Antibody variants against an HxlR-type helix-turn-helix protein

A histidine, whose ring can both stack and hydrogen-bond, sat between acidic neighbors on a helix of the target, an HTH hxlR-type domain-containing protein from Bacteroidota.

The target sequence was: MKNSVCSLHATMELIGGKWKPLLLFHLLEGPQRSGVLQRMVPEISNKMFTQTMRELEHDQLLTRTVHAAVPPQVDYDLTTLGKSLAPILRDLDQWGKQFIS

The binder, an antibody Fv, started as: VH: QVQLVQSGAEVKKPGASVKVSCKASGYSSTARHSNWMRQAPGQGLEWMGWIHIIIGGPTYADKFQGRVTFTLDTSISTAYMELSRLRSDDTAVYYCARERFLSGQYAAISIWGQGTLVTVSS VL: DVVMTQSPLSLPVTLGQPASISCRSSQSLLDVDGFTDLHWYLQKPGQSPQLLIYEVSNRFSGVPDRFSGSGSGTDFTLKISRVEAEDVGVYYCMQSLQTPYTFGQGTKLEIK

A model of the two together, with the target as the first chain:
């Protein structure tokens, strides 16, 4: 009982909120260029996108790679921990399909 | 607001180990890493590494790799730093500190424990 | 490692006068997303360090407005417009752009 509540609380602290599951879901397909990823969630502001990605990086769910280009290019990719969310995120997506069609 | 309370001062002989505790009271949804720093007498601050307060997964500064271990006991909201094979130049005040997101996208180490003096002498 | 160099290391100041502390990094602290991960701390005698300024110029909660930070790239400045007795201590700049996080050597501010 107490452990079950504590475990879900930890999950929600890491991936809870409006934007984190959506951004993580789009990264399941592989590395994404920063601008491309942001456009996959068109409702998110630049400020919220930057904050959300920084939080996910600090929580070790993704990595950020800066390529030496002109202009500089930023790519995001899931860590092994981030990839382990794939079954969960896919099940959430599947559950949600009943409300779309 | 989170407050960090550290264990008391310790006196150790060379070759021994010391384990410093850092208990958090209060809650912060913006807290992420428990950082460890040290400060030798009359000297500046030195970062030793950090551990994520949910995931674990410690990162150690290269200088301390192999001698230091960070652990968590989440059931009592306590982080630990253990330093082994102590030398006299490990005499310092050891601090735990928490990084938080402060204003939008900015993160900074903003909450410090009171410090724990570890004296290493023969 | 990013080396942080402060000057001066000792700063005697008359009460009510301004003070200025310089911090220089061995490489630019500017991130491609526009963040500059440079912070200032004060360690009062016998106390733990406390955050004063984060991200170059943002005052932490409760910090008096006589403290201000400025700078960019590799050169940063902390200013105190009117030094008060409670400002005595050692000031550190610190970078969190990359691990290991590193501090300047400290600037000891004293009332003369």
């Amino acid at each position: 009982m107490k452990n079950s509540v504590c475990s879900l609380h930890a999950t929600m602290e890491l991936i809870g909120g409006k934007w984190k599951p959506l951004l993580l879901f789009h990264l399941l397909e592989g590395p994404q260029r920063s601008g491309v990823l942001q456009r996959m969630v068109p409702e998110i502001s630049n400020k919220m996108f930057t904050q959300t990605m920084r939080e996910l990086e600090h929580d070790q769910l993704l990595t950020r790679t800066v390529h030496a280009a002109v202009p500089p290019q930023v790519d995001y990719d899931l860590t092994t921990l981030g990839k382990s969310l794939a079954p969960i995120l896919r099940d959430l997506d599947q559950w949600g399909k009943q409300f779309i069609s | 607001q989170v407050q960090l309370v550290q264990s008391g001062a310790e006196v150790k002989k060379p070759g021994a180990s010391v384990k410093v505790s850092c208990k958090a009271s209060g809650y912060s949804s913006t807290a992420r890493h428990s950082n460890w720093m040290r400060q030798a007498p009359g000297q500046g601050l030195e970062w030793m590494g950090w551990i994520h307060i949910i995931i674990g997964g410690p990162t150690y500064a290269d200088k301390f790799q192999g001698r230091v271990t960070f652990t968590l006991d989440t059931s009592i909201s306590t982080a630990y730093m253990e330093l082994s094979r102590l030398r006299s130049d490990d005499t310092a005040v050891y601090y735990c500190a928490r990084e938080r997101f402060l204003s939008g996208q900015y993160a900074a180490i903003s909450i410090w424990g009171q410090g724990t003096l570890v004296t290493v002498s023969s | 490692d990013v080396v942080m160099t402060q000057s001066p290391l000792s700063l005697p100041v008359t009460l009510g006068q301004p003070a200025s502390i310089s911090c220089r990094s061995s490489q630019s602290l500017l991130d491609v997303d526009g963040f500059t991960d440079l912070h200032w701390y004060l360690q009062k005698p016998g106390q733990s360090p406390q955050l004063l300024i984060y991200e170059v110029s943002n005052r932490f909660s409760g910090v008096p407005d006589r403290f201000s930070g400025s700078g960019s790239g590799t050169d940063f400045t902390l200013k105190i417009s009117r030094v008060e007795a409670e400002d005595v201590g050692v000031y550190y700049c610190m970078q969190s752009l990359q691990t290991p996080y590193t501090f300047g050597q400290g600037t000891k501010l004293e009332i003369k």

Every structure and outcome described here was computed, and none was measured. HC and LC mark the binder's heavy and light chains, each numbered sequentially rather than by an antibody scheme. Each round made one mutation in the reference, the best design up to that point.

Round 1 made HC H52F in CDR-H2. The starting design could not be placed reliably on the target, so the histidine's partners were unknown. The mutation was predicted to be harmful. Placement stayed uncertain, leaving no contacts to explain the result, although phenylalanine lacks histidine's hydrogen-bonding nitrogens.

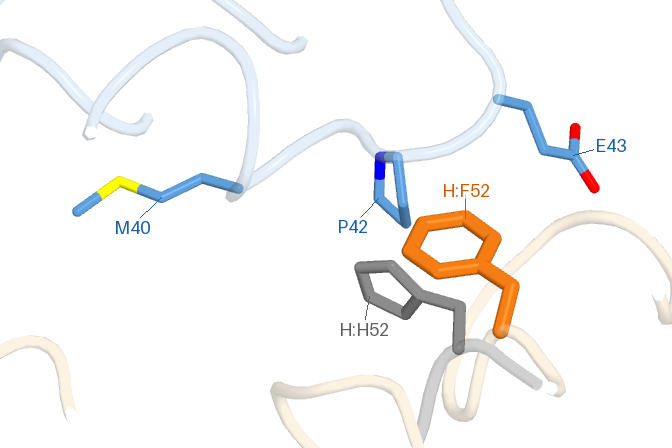
HC H52F near target M40, P42 and E43, with the old binder laid onto the new pose, the old side chain gray, the new one orange and target residues blue. Here and below, any dashes link polar atoms that lie close in one sampled model; some don't hold up in repeat predictions, and the text doesn't count them.

Round 2 tried LC D33N, neutralizing a CDR-L1 aspartate whose contacts were likewise undefined. This was computed to be unfavorable. The variant had no dependable pose either, so a role for the negative charge was only a guess.

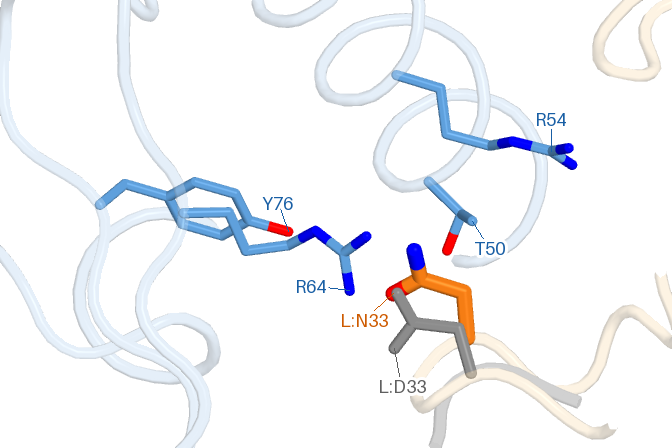
LC D33N with target T50, R54, R64 and Y76.

Round 3 introduced HC I55D, putting an acid in place of a CDR-H2 isoleucine with no assigned partners. By the model, the variant was less likely to bind. Its position on the target remained unresolved.

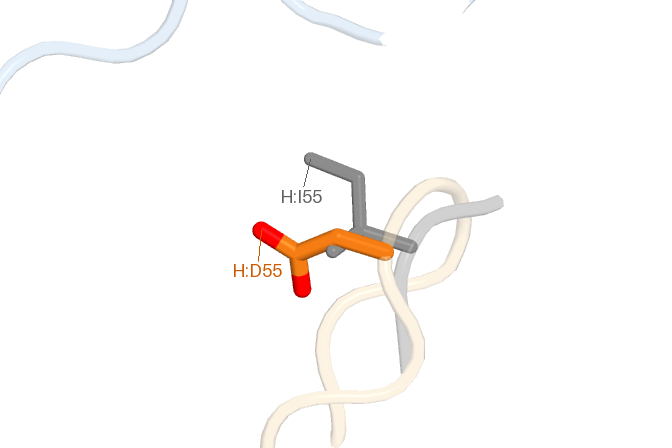
HC I55D, with the old binder laid onto the new pose and no target residue near enough to draw.

Round 4 gave the same isoleucine's place to a neutral amide, HC I55N. This was predicted to be damaging. No reliable contacts emerged, but the result suggested that charge alone had not been aspartate's problem.

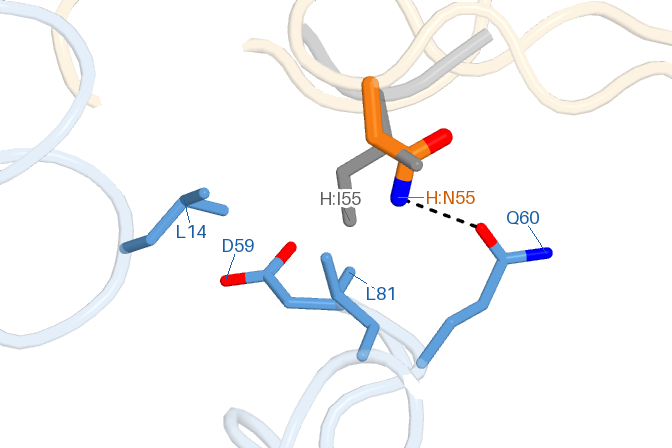
HC I55N with target L14, D59, Q60 and L81.

Round 5 tested a longer amide there, HC I55Q. It was computed to be unfavorable, and the starting design remained the reference. The pose was again uncertain, though the polar replacements together hinted at a need for a hydrophobic side chain.

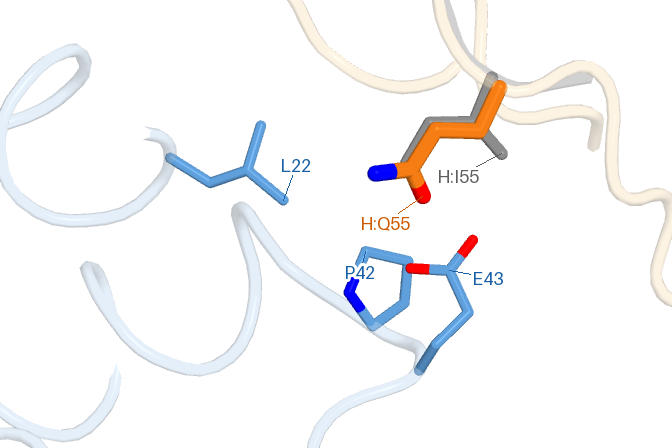
HC I55Q near target L22, P42 and E43, with the old binder laid onto the new pose.

Round 6 made HC Q105G in CDR-H3, removing a glutamine side chain with no established contacts. The mutation was predicted to be helpful, and the variant became the reference. The complex could now be modelled with confidence, and the backbone of HC G105 hydrogen-bonded to target R54. Glycine may have let the loop adopt a shape, or a closeness to the helix, that glutamine hindered.

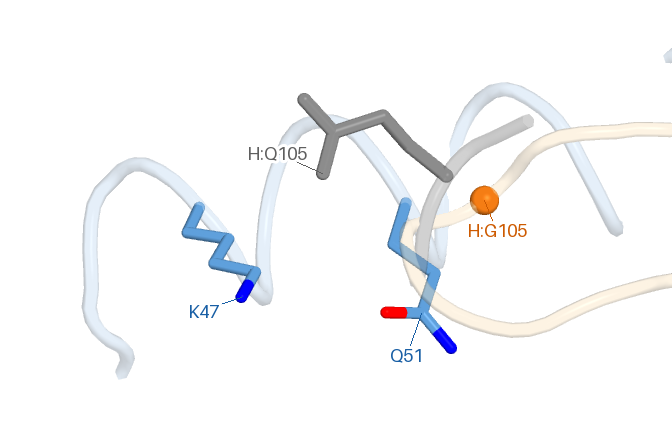
HC Q105G with target K47 and Q51.

Round 7 tried HC R32L in CDR-H1. The arginine had lain against target D59 in a salt bridge and hydrogen-bonded to the backbone of target E13, while sitting near the like charge of target K20. The change was predicted to be very harmful. The model lost its settled pose, suggesting that those polar links outweighed any repulsion from the lysine.

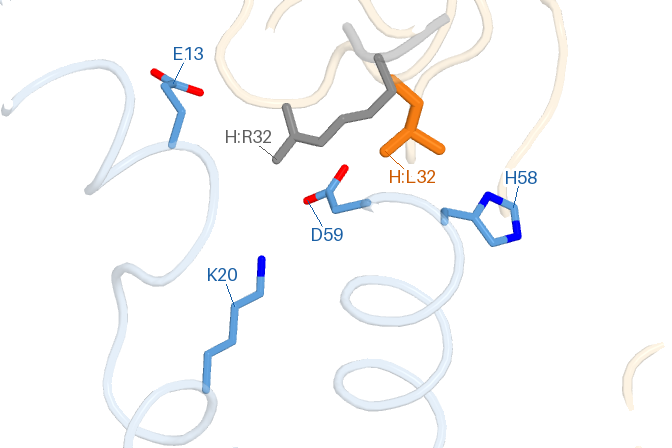
HC R32L with target E13, K20, H58 and D59.

Round 8 introduced HC I55S. In the reference, the isoleucine nestled among target L14, D59, Q60 and L81. Serine was computed to be unfavorable. The variant could not be positioned reliably, plausibly because a small hydroxyl side chain could not cover the two leucines.

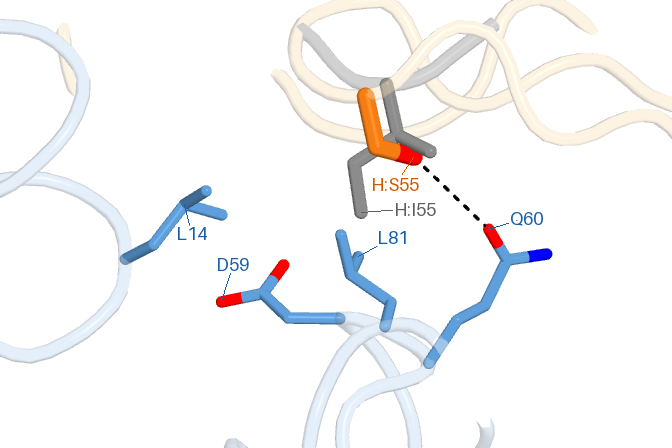
HC I55S with target L14, D59, Q60 and L81.

Round 9 made HC F101Y, adding a hydroxyl to a CDR-H3 ring that rested on target E55, H58 and D59. This was predicted to be harmless but no improvement, and it was not kept. Tyrosine still lay against target E55 and H58, and it hydrogen-bonded to target D59 and the E55 backbone. The new bonds may only have repaid the cost of taking the hydroxyl out of water.

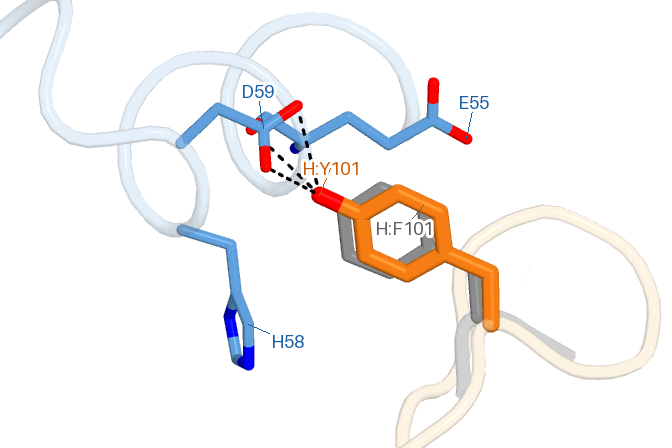
HC F101Y with target E55, H58 and D59.

Round 10 tested HC I55R, placing a long cation where isoleucine had touched target L14, D59, Q60 and L81. By the model, this variant was much less likely to bind. No trustworthy pose remained. Despite the nearby aspartate, the patch seemed to call for nonpolar packing, consistent with every replacement tried there.

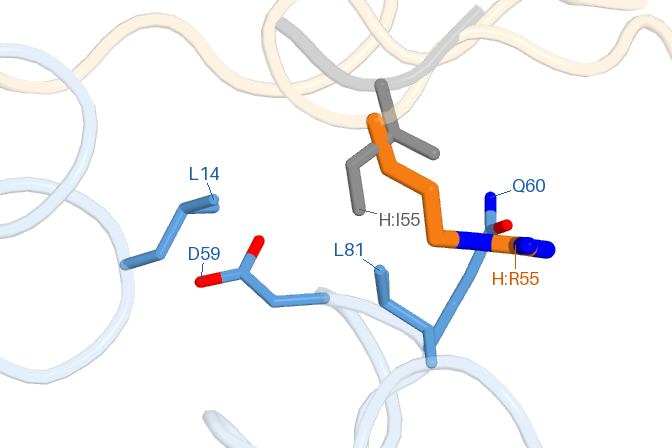
HC I55R with target L14, D59, Q60 and L81, the variant laid onto the earlier design's pose.

Round 11 made HC A107I, enlarging a CDR-H3 alanine that touched target H58. The mutation was predicted to be highly advantageous and was carried forward. Isoleucine reached both target R54 and H58. Target H58 also gained a hydrogen bond from HC H33 and packing from HC E99, while LC V32 lost contact with target V74. The branched side chain probably filled a gap along the helix and helped its neighbors settle around the histidine.

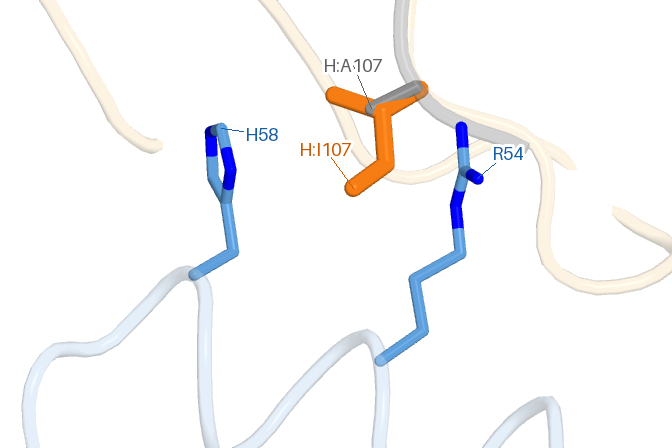
HC A107I with target R54 and H58.

Round 12 reversed a CDR-H3 charge with HC E99R. The glutamate had leaned on target H58 and hydrogen-bonded to it. The swap was predicted to be tolerated, with no clear gain, so the reference stood. Arginine only grazed target H58, and the hydrogen bond from HC H33 moved to that residue's backbone. The glutamate's contacts were apparently dispensable.

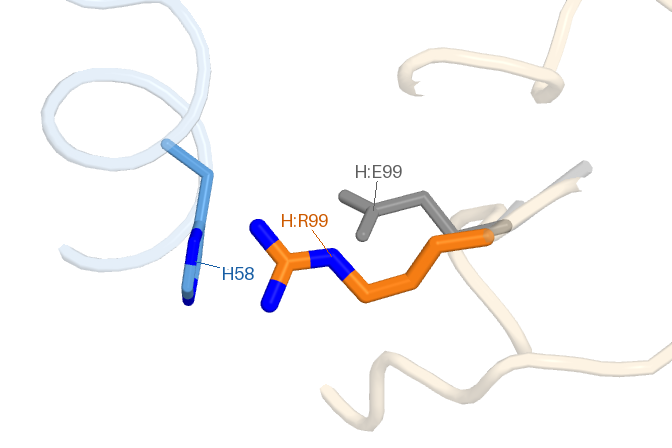
HC E99R with target H58.

Round 13 tried HC T30K at a CDR-H1 threonine that made no consistent contact with the target. It was computed to be favorable and joined the reference. The backbone of HC K30 hydrogen-bonded to target E13, and HC R32 gained a salt bridge to the same glutamate. Because the lysine's own bond came from its backbone, the benefit may have reflected a repositioned loop, perhaps aided by extra positive charge near the acid.

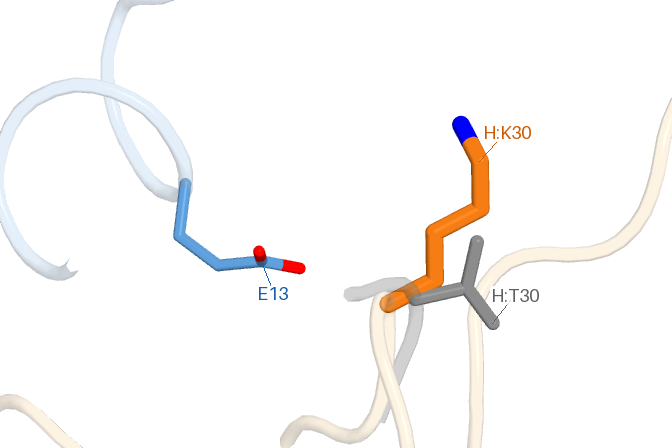
HC T30K with target E13.

Round 14 made HC F101N, exchanging the ring that covered target E55, H58 and D59 for a small amide. This was predicted to be severely damaging. Asparagine merely brushed target E55. HC K30, I55 and E99 lost, respectively, the bond to target E13 and the packing against target Q60 and H58. New salt bridges from LC D31 and D33 to target R54 did not compensate. Given that tyrosine had been tolerated, a broad aromatic surface was the likely requirement.

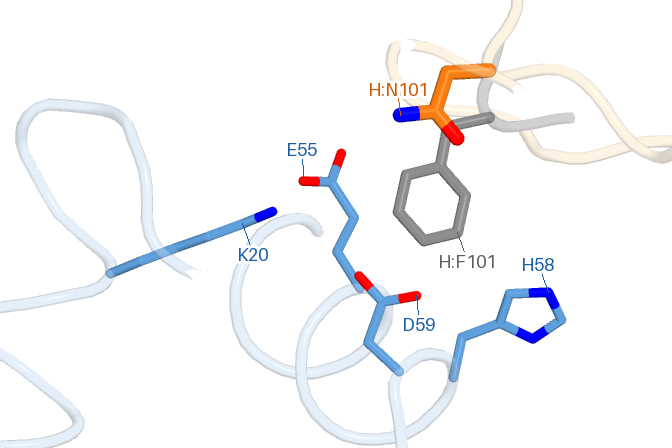
HC F101N with target K20, E55, H58 and D59.

Round 15 introduced HC I54V, trimming one carbon from a CDR-H2 isoleucine that lay against target E13 and L14. The result was computed to be strongly unfavorable. Valine still met target L14 but no longer reached E13. Shorter reach probably mattered, though this modest contact change did not fully explain so large an effect.

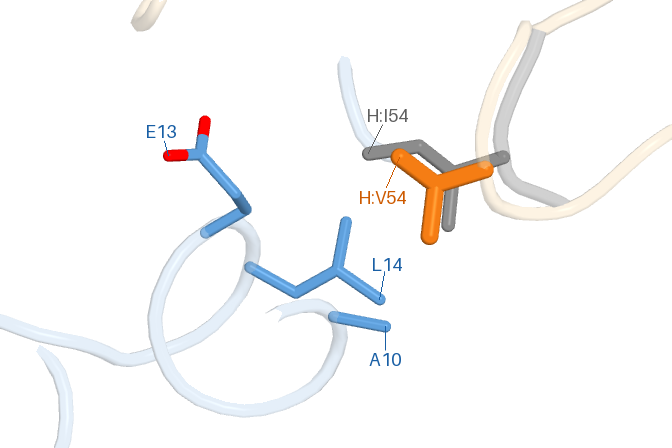
HC I54V with target A10, E13 and L14.

Round 16 tested HC R32Y. The arginine, still near target K20, now formed salt bridges with target E13 and D59 alongside its bond to the E13 backbone. Tyrosine made the design far less likely to bind, by the model. It touched both acids and hydrogen-bonded to the side chain and backbone of target E13, but could form no salt bridge. Contacts from HC K30, I55 and F101 to target E13, Q60 and H58, respectively, disappeared, while LC F35 picked up target T50. Together with the leucine result, this pointed to a need for positive charge.

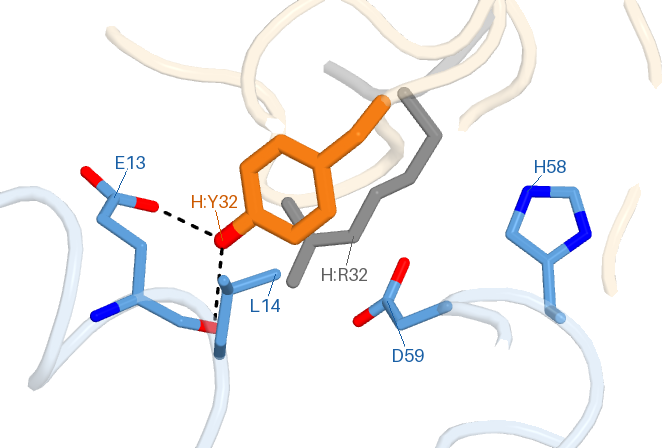
HC R32Y with target E13, L14, H58 and D59.

Round 17 made HC W50N, replacing a CDR-H2 tryptophan that rested against target H58. The mutation was predicted to be harmless, without benefit, and was not adopted. Asparagine made no lasting target contact, but HC R32 now packed against target H58, which may have offset the missing ring.

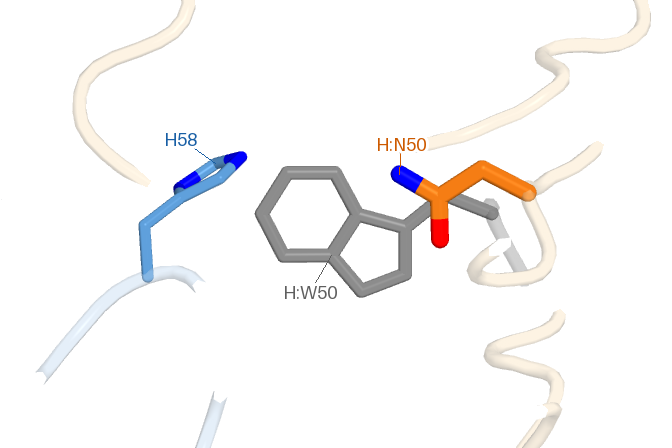
HC W50N with target H58.

The best design overall was the reference from round 13, carrying HC Q105G, A107I and T30K. By the model it was far more likely to bind than the start, and its interface was predicted with moderate confidence.

Its sequence was: VH: QVQLVQSGAEVKKPGASVKVSCKASGYSSKARHSNWMRQAPGQGLEWMGWIHIIIGGPTYADKFQGRVTFTLDTSISTAYMELSRLRSDDTAVYYCARERFLSGGYIAISIWGQGTLVTVSS VL: DVVMTQSPLSLPVTLGQPASISCRSSQSLLDVDGFTDLHWYLQKPGQSPQLLIYEVSNRFSGVPDRFSGSGSGTDFTLKISRVEAEDVGVYYCMQSLQTPYTFGQGTKLEIK

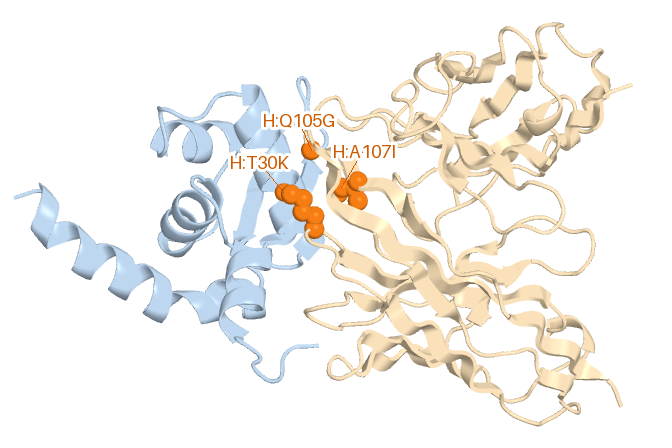
The whole final complex, with the target pale blue, the binder pale orange and side chains that differ from the start as orange spheres.

The predictions favored a binder that surrounded target H58, with an aromatic ring at HC 101 and a branched hydrophobic side chain at HC 107 that also reached target R54. They favored arginine at HC 32 between target E13 and D59, lysine at HC 30, glycine at HC 105, and isoleucines at HC 54 and 55 over target L14. HC H52 and LC D33 also seemed worth keeping: in the final model, the first hydrogen-bonded to target D59 and the second formed a salt bridge with target R64. Other acids, LC D31, D37 and E55, paired with target R64 or R54, but were never varied.

HC 50 and 99 each tolerated a drastic substitution, so touching target H58 did not by itself make a residue essential. The changes the predictions argued against were polar or charged side chains at HC 55, a shorter one at HC 54, a small polar one at HC 101, phenylalanine at HC 52, and loss of charge at HC 32 or LC 33.